Q: How does a small protein grip a surface where greasy side chains lie interspersed with charged and polar ones? That is the problem posed by this mostly helical site on a hemerythrin-like domain-containing protein from Pseudomonadota.

The target is: MMNLTTHLSAVHRHCDDSFAALEQAVRQQDWAGADALCASFCEEMAQHFADEENRLFQALEAATGMRGGPTAVMRFEHEQMRELMEDLNRDLLQRDARGVAATCDTLLVLMQQHNMKEENILYPMCDSRIPDAATLLQELRHVTP

The starting minibinder, 63 residues long, is: MRKKKRRKRRKKVRGYLEEQEEKLKAPRKEWEESGGSDEAIEAAAKLIILFSEMQQELLKSLR

Co-folded model of the target and the binder:
Amino acid sequence: MMNLTTHLSAVHRHCDDSFAALEQAVRQQDWAGADALCASFCEEMAQHFADEENRLFQALEAATGMRGGPTAVMRFEHEQMRELMEDLNRDLLQRDARGVAATCDTLLVLMQQHNMKEENILYPMCDSRIPDAATLLQELRHVTP
Amino acid sequence: MRKKKRRKRRKKVRGYLEEQEEKLKAPRKEWEESGGSDEAIEAAAKLIILFSEMQQELLKSLR
């Protein structure tokens, strides 16, 4: 059955795949490919963060009354990742392969730990406590079944 | 040139992530058994905060 956890975890897998493709392009010194893949990756991450910040987190905060708790941590980690993506773009503009690799290593750790907490704790909490989770799911899918 | 060190680092990161995911199973089971009570939600929130602190320690070691 499709729920918030299943859908959003699949979005994470898609972002993971985009990130891996970017890393491969950089390893192969395919700079034009890396530029395109980085733009796609960043756009996908930005949309995912916006969906969470503007829809999911707000709904959970309203349902639980917790505004300075787990969603505040997730919002902070989103900002950390935004900063890393800015670093990534800067390193790519300069064709700094070593810089890109170092930024990608740091981003990988942050992304995977962030996603793990969401997938194992936050998203199930959302499915359990958000009163109209099915309606929210349709909004996150952008009503394009 | 640095491929071997980077592959070792990625393997260590994967192992660390698997270990962290295993540590989440017991709290998740406890929250599920409580039926999503307010107490279980607070416990889950505290767990997220704890693991975020551990994550920040790992991030410092990578920089």

A: It has to cover the nonpolar groups while leaving the polar ones a partner or access to water. This binder lays two helices across the target's V109, M116, I121 and M125, with salt bridges to target E23 and D105 at one end and R129 at the other. All structures and outcomes here are computed from models of the interface, not measured.

Q: Trial 1 combines E21K and R28Y in the binder's first helix with I49Q in its second. How does it fare?

A: It comes out behind in the prediction, so the starting design stays. Originally, binder E21 rests against target M116, R28 hydrogen-bonds to target N120, and I49 grazes target V73. The mutant cannot be placed reliably on the target, so its contacts are unknown, and no single mutation can be blamed.

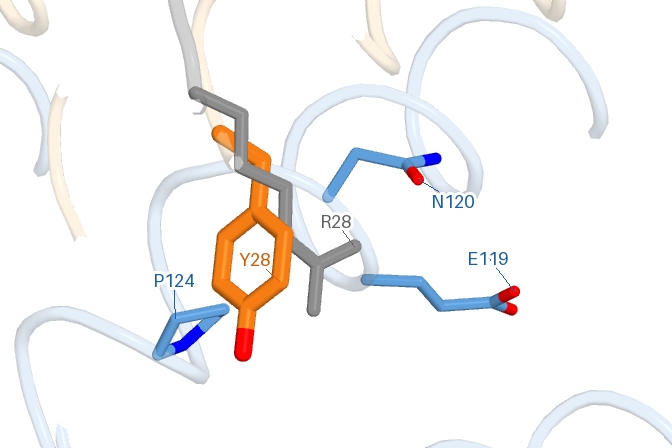
R28Y is shown with the old side chain in gray, the new one in orange, and target E119, N120 and P124 in blue. Throughout, dashed lines are the polar contacts of just the one model drawn; the description keeps to bonds found in a majority of the models.

Q: What does Q55A, in the second helix, do in trial 2?

A: It brings a large predicted gain and becomes the best design so far. The glutamine hydrogen-bonds to target E77 and K117 and lies against Q113, whereas alanine keeps only the Q113 contact. Meanwhile, binder Q20 and the backbone of F51 gain hydrogen bonds to target Q113. The smaller side chain plausibly lets the helices settle better. A hydrogen bond need not be a net benefit, since its partners must shed water to form it.

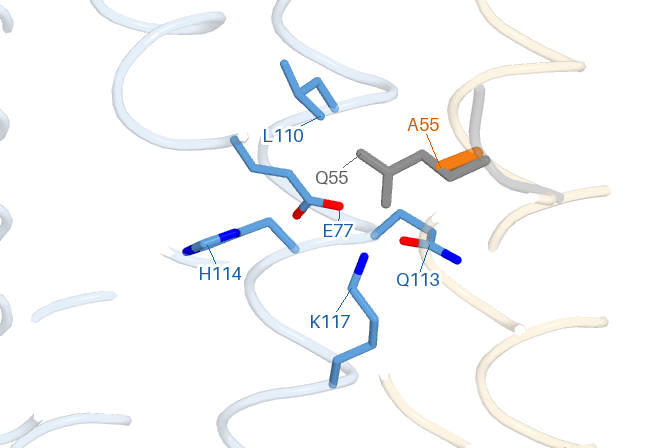
Q55A is shown with target E77, L110, Q113, H114 and K117.

Q: Trial 3 adds V13I in the first helix. What happens?

A: It is predicted to strengthen binding and is carried forward with Q55A. Valine already meets target L108 and V109; isoleucine holds those and also reaches D105. Its extra carbon probably fills spare room while preserving the branched, nonpolar character suited to this patch.

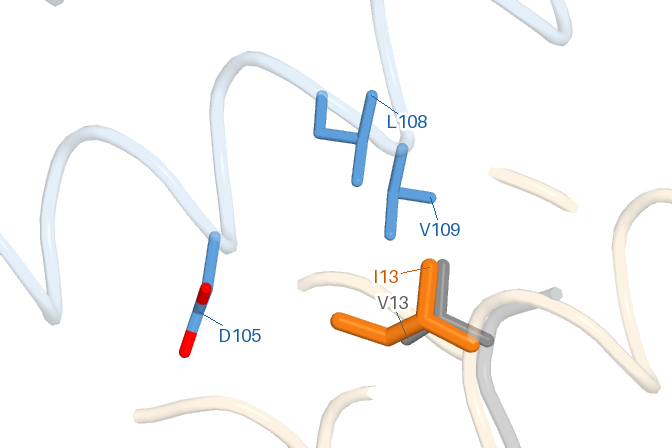
V13I is shown beside target D105, L108 and V109.

Q: And trial 4, with Y16F in the first helix and I41M and L58F in the second?

A: The combination comes out ahead in the prediction, and all three mutations join the best design so far. Binder F16, lacking tyrosine's hydroxyl, still lies against target V109 and Q113, and F58 meets target V109 as leucine does. M41 retains target M66, M125 and R129 and adds T64, perhaps because methionine is longer and more flexible. Elsewhere, binder A44 gains target M125, while L47 and L62 lose their packing against target I121 and V109, respectively. The credit cannot be divided among the three.

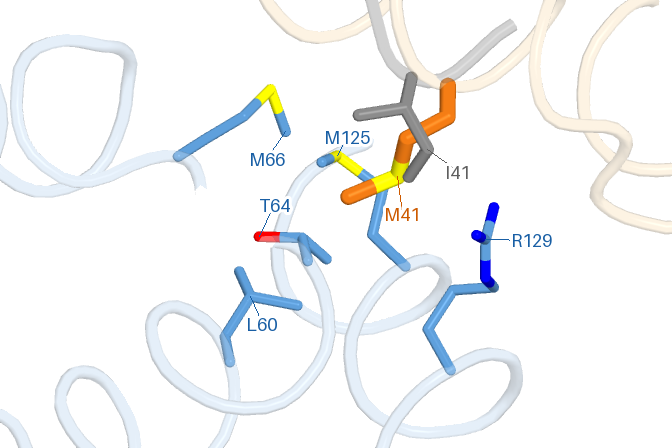
I41M is shown among target L60, T64, M66, M125 and R129.

Q: Trial 5 reverses a charge in the first helix with K8E. What is the result?

A: The prediction is essentially unchanged, and K8 stays. Neither lysine nor glutamate makes lasting contact with the target, which probably explains why the charge matters so little.

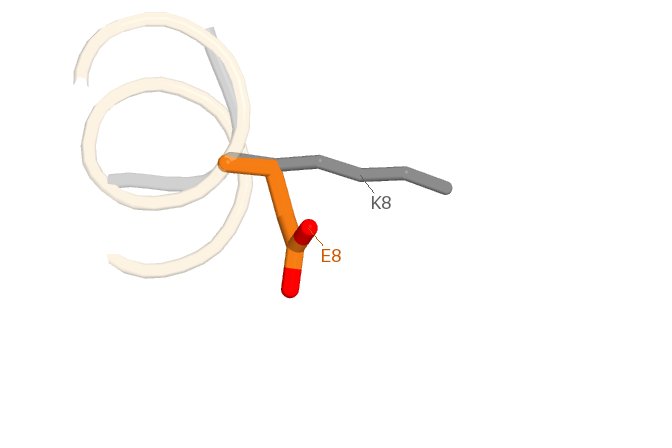
K8E is shown with no target residue close enough to draw.

Q: What about the opposite reversal on that helix, E22K, in trial 6?

A: It scores level with the best design so far and is not kept. Position 22 does not engage the target with either charge. Binder L24 picks up target I121 and W31 picks up target S128, without evident benefit.

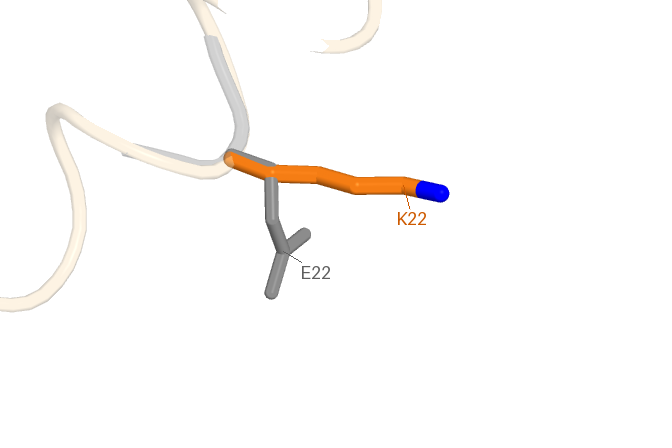
E22K is shown with no target residue within drawing range.

Q: Trial 7 makes I49L in the second helix. How does that compare?

A: It is a predicted tie, so I49 remains. Isoleucine touches target G69, while leucine, branching farther out, meets V73. Binder I48 also gains target V73, but S52 loses its hydrogen bond to target K117. These shifts may offset one another.

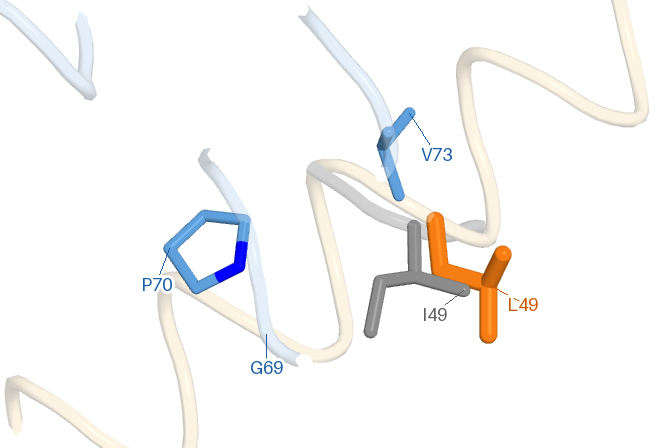
I49L is shown near target G69, P70 and V73.

Q: Trial 8 brings R2S in the first helix, with L50I and F51L in the second. What follows?

A: There is no clear predicted gain or loss, and none is retained. Serine removes binder R2's contact with target R98, and with it a close approach of positive charges. Position 50 stays off the target, and leucine at 51 still meets target K117, though the backbone hydrogen bond to Q113 goes. Binder F16 and Q20 also lose interactions with target Q113, while L24 gains target I121 and R10 replaces I13 against target L108.

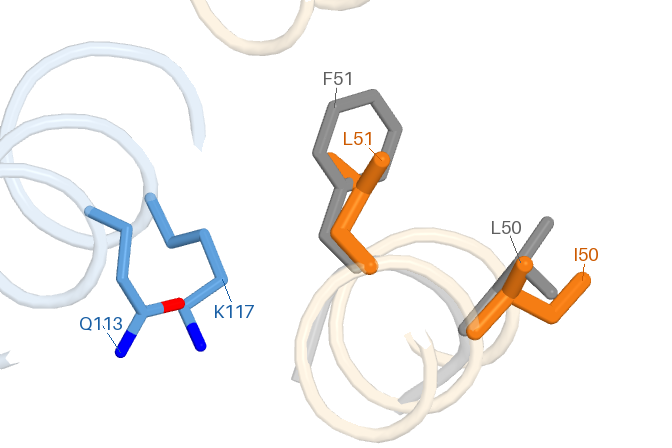
F51L and L50I are shown with target Q113 and K117.

Q: In trial 9, R2S comes with R14Y in the first helix and A45I in the second. How do they do?

A: Binding is expected to be about the same, so the set is left behind. Binder Y14 reaches target L108, where arginine has no stable contact, and I45 meets target M66 and P70 just as alanine does. Serine again gives up target R98. Binder R6 now sits near that like charge and loses its salt bridges to target E23 and D105, which may cancel any benefit of the added packing.

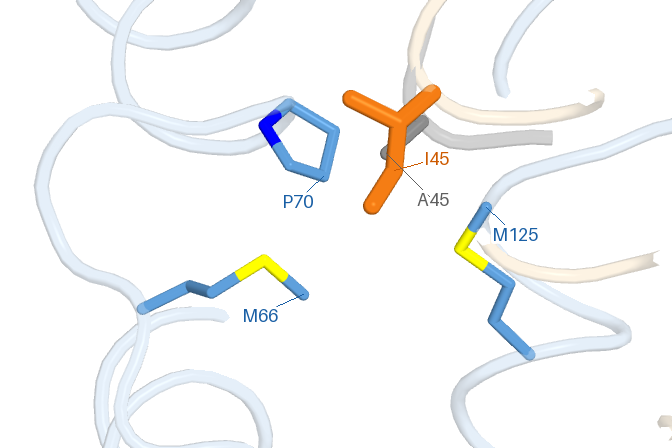
A45I is shown beside target M66, P70 and M125.

Q: What does trial 10 show for L62T, at the end of the second helix?

A: The prediction hardly moves, and leucine stays. It only brushes target V109, and threonine has no lasting contact, so there seems to be little nonpolar packing to lose.

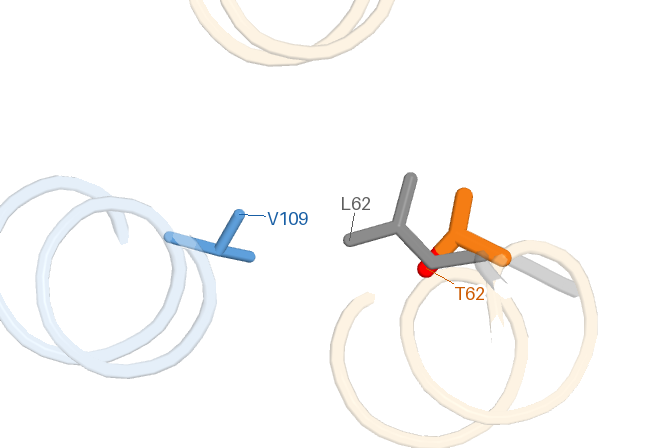
L62T is shown with target V109.

Q: Trial 11 takes F51L alone. What is the outcome?

A: It scores on a par with the best design so far, which keeps F51. Both side chains lie against target K117, and here the backbone hydrogen bond to target Q113 survives. An aromatic ring therefore appears unnecessary, perhaps because leucine covers the lysine's hydrocarbon stem well enough.

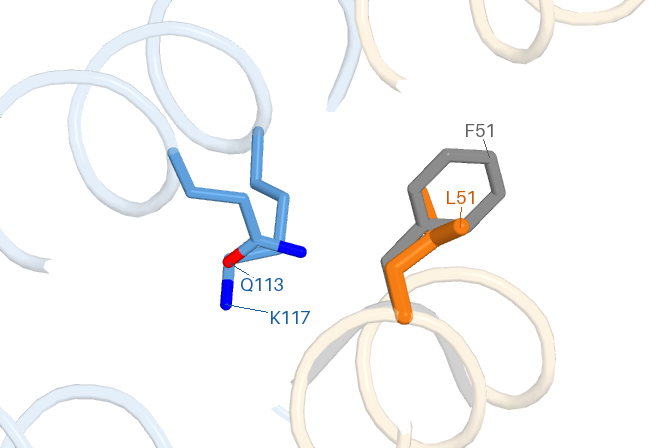
F51L is shown next to target Q113 and K117.

Q: Trial 12 makes R28D in the first helix. How does it fare?

A: It is predicted to weaken binding and is dropped. Arginine lies against target N120 and hydrogen-bonds to it, while the short, negative aspartate holds on to nothing. Binder L24 and W31 gain contacts, but F16 and L17 lose target Q113, and I48 loses target L122. Arginine's reach and hydrogen-bond donors probably help seat the binder. That would fit trial 1, although R28Y is not isolated there.

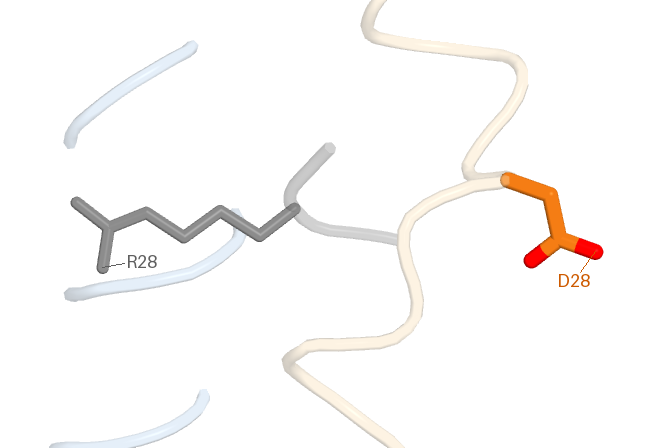
R28D is shown with the old binder laid onto the new pose and no target residue close enough to draw.

Q: And I49A, in the second helix, in trial 13?

A: Predicted binding holds steady, and the mutation is not adopted. Alanine gives up target G69 and only skims V73. As with leucine here, binder I48 gains target V73 and S52 loses its hydrogen bond to target K117. Bulk at position 49 seems to contribute little.

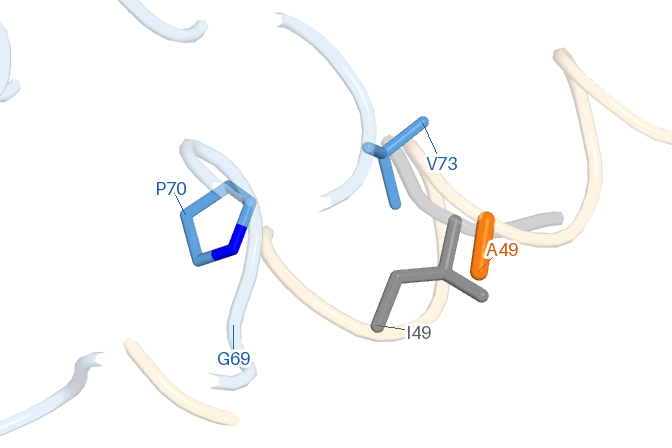
I49A is shown near target G69, P70 and V73.

Q: Trial 14 groups E22K and E30A in the first helix with R63N at the binder's tail. What happens?

A: The prediction is again even, and none is carried forward. These positions make no persistent target contact before or after. Binder S52 loses its hydrogen bond to target K117, a change that their contacts do not explain.

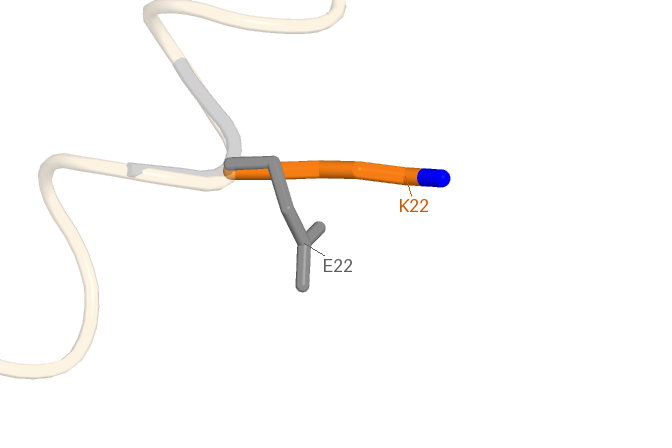
E22K is shown without target residues, as none is near enough.

Q: What about M41Y, in the second helix, in trial 15?

A: This is expected to be a weaker binder, so M41 stays. Tyrosine keeps target T64, M66 and M125 and adds L60 and P70, but loses R129. Farther off, binder L17 loses target Q113 and I48 gains target V73. The rigid ring and polar hydroxyl may suit this methionine-rich patch less well than a flexible nonpolar chain. Touching more residues does not guarantee a better fit.

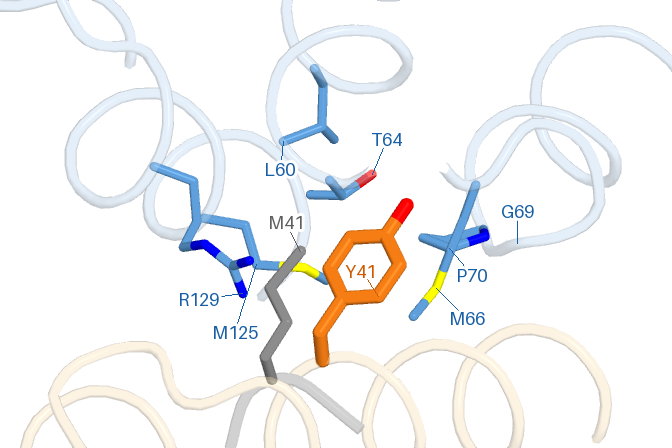
M41Y is shown among target L60, T64, M66, P70, M125 and R129.

Q: Trial 16 combines W31Y in the first helix with I49K and Q56L in the second. How does it compare?

A: It comes out neither ahead nor behind in the prediction and is set aside. Tyrosine preserves tryptophan's packing against target P124 and M125 and adds a hydrogen bond to S128. Leucine at 56 cannot make glutamine's hydrogen bond to target Q80, and lysine at 49 leaves target G69 and just grazes V73. Gains and losses may balance, or each may be small.

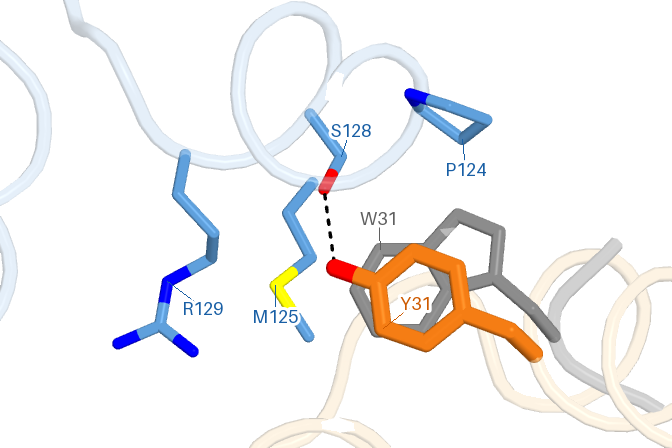
W31Y is shown with target P124, M125, S128 and R129.

Q: Trial 17 makes E42L in the second helix. What is the result?

A: It leaves predicted binding much as it is, and E42 remains. Glutamate has no stable target contact, and leucine only glances off target M66, while binder A44 loses target M125. The new nonpolar surface probably lies too far out to be usefully buried.

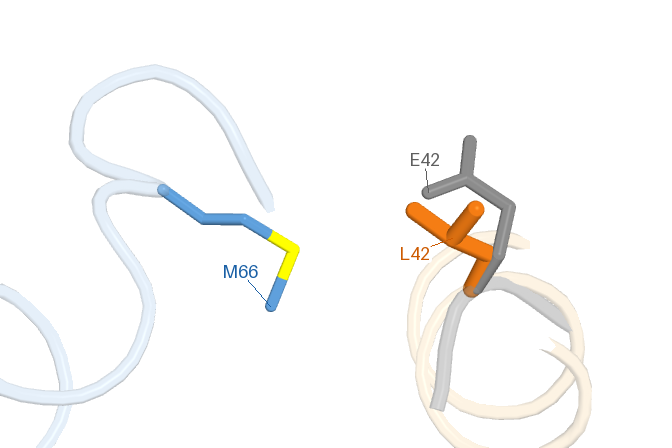
E42L is shown beside target M66.

Q: Which design is best overall?

A: The one from trial 4, carrying V13I, Y16F, I41M, Q55A and L58F. It scores far above the start, and its interface is predicted with confidence.

Its sequence is: MRKKKRRKRRKKIRGFLEEQEEKLKAPRKEWEESGGSDEAMEAAAKLIILFSEMAQEFLKSLR

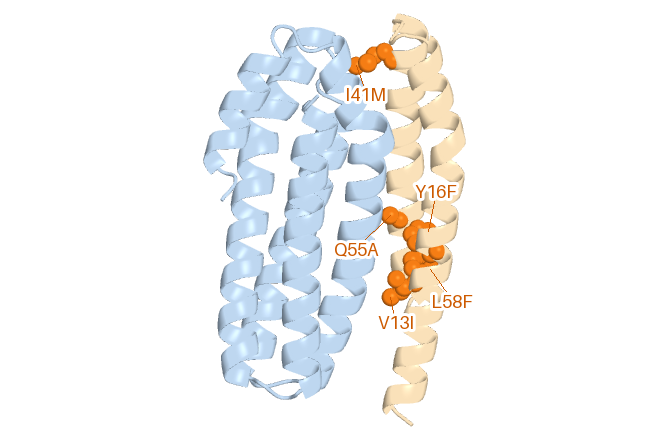
The whole final complex is shown with the target in pale blue, the binder in pale orange, and side chains that differ from the start as orange spheres.

Q: So what does this target want from a binder?

A: The predictions favor side chains sized to their surroundings. The clearest cases are alanine at binder position 55, against target Q113, and isoleucine at 13, against target D105, L108 and V109. They also favor flexible methionine over tyrosine at 41, near target M66 and M125, and a long hydrogen-bond donor, arginine, at 28 to reach target N120. Phenylalanines at 16 and 58 cover target V109, though their support comes only jointly with I41M.

The rest of the modelled interface rests largely on nonpolar binder residues L17, L24, W31, I48, F51 and L59, with leucine serving about as well at 51. Binder Q20, S52 and Q56 supply hydrogen bonds. At one end, binder R6, R9 and R10 pair with the target's acidic E23 and D105 patch, and at the other, binder D38 pairs with target R129. Most of these are never mutated, so their importance is inferred from contacts alone.

Little predicted gain comes from the mutations at peripheral binder positions 8, 22, 42, 49 and 62. What the predictions disfavor is glutamine at 55, even with its hydrogen bonds, a short acid at 28, and a bulky, polar ring at 41.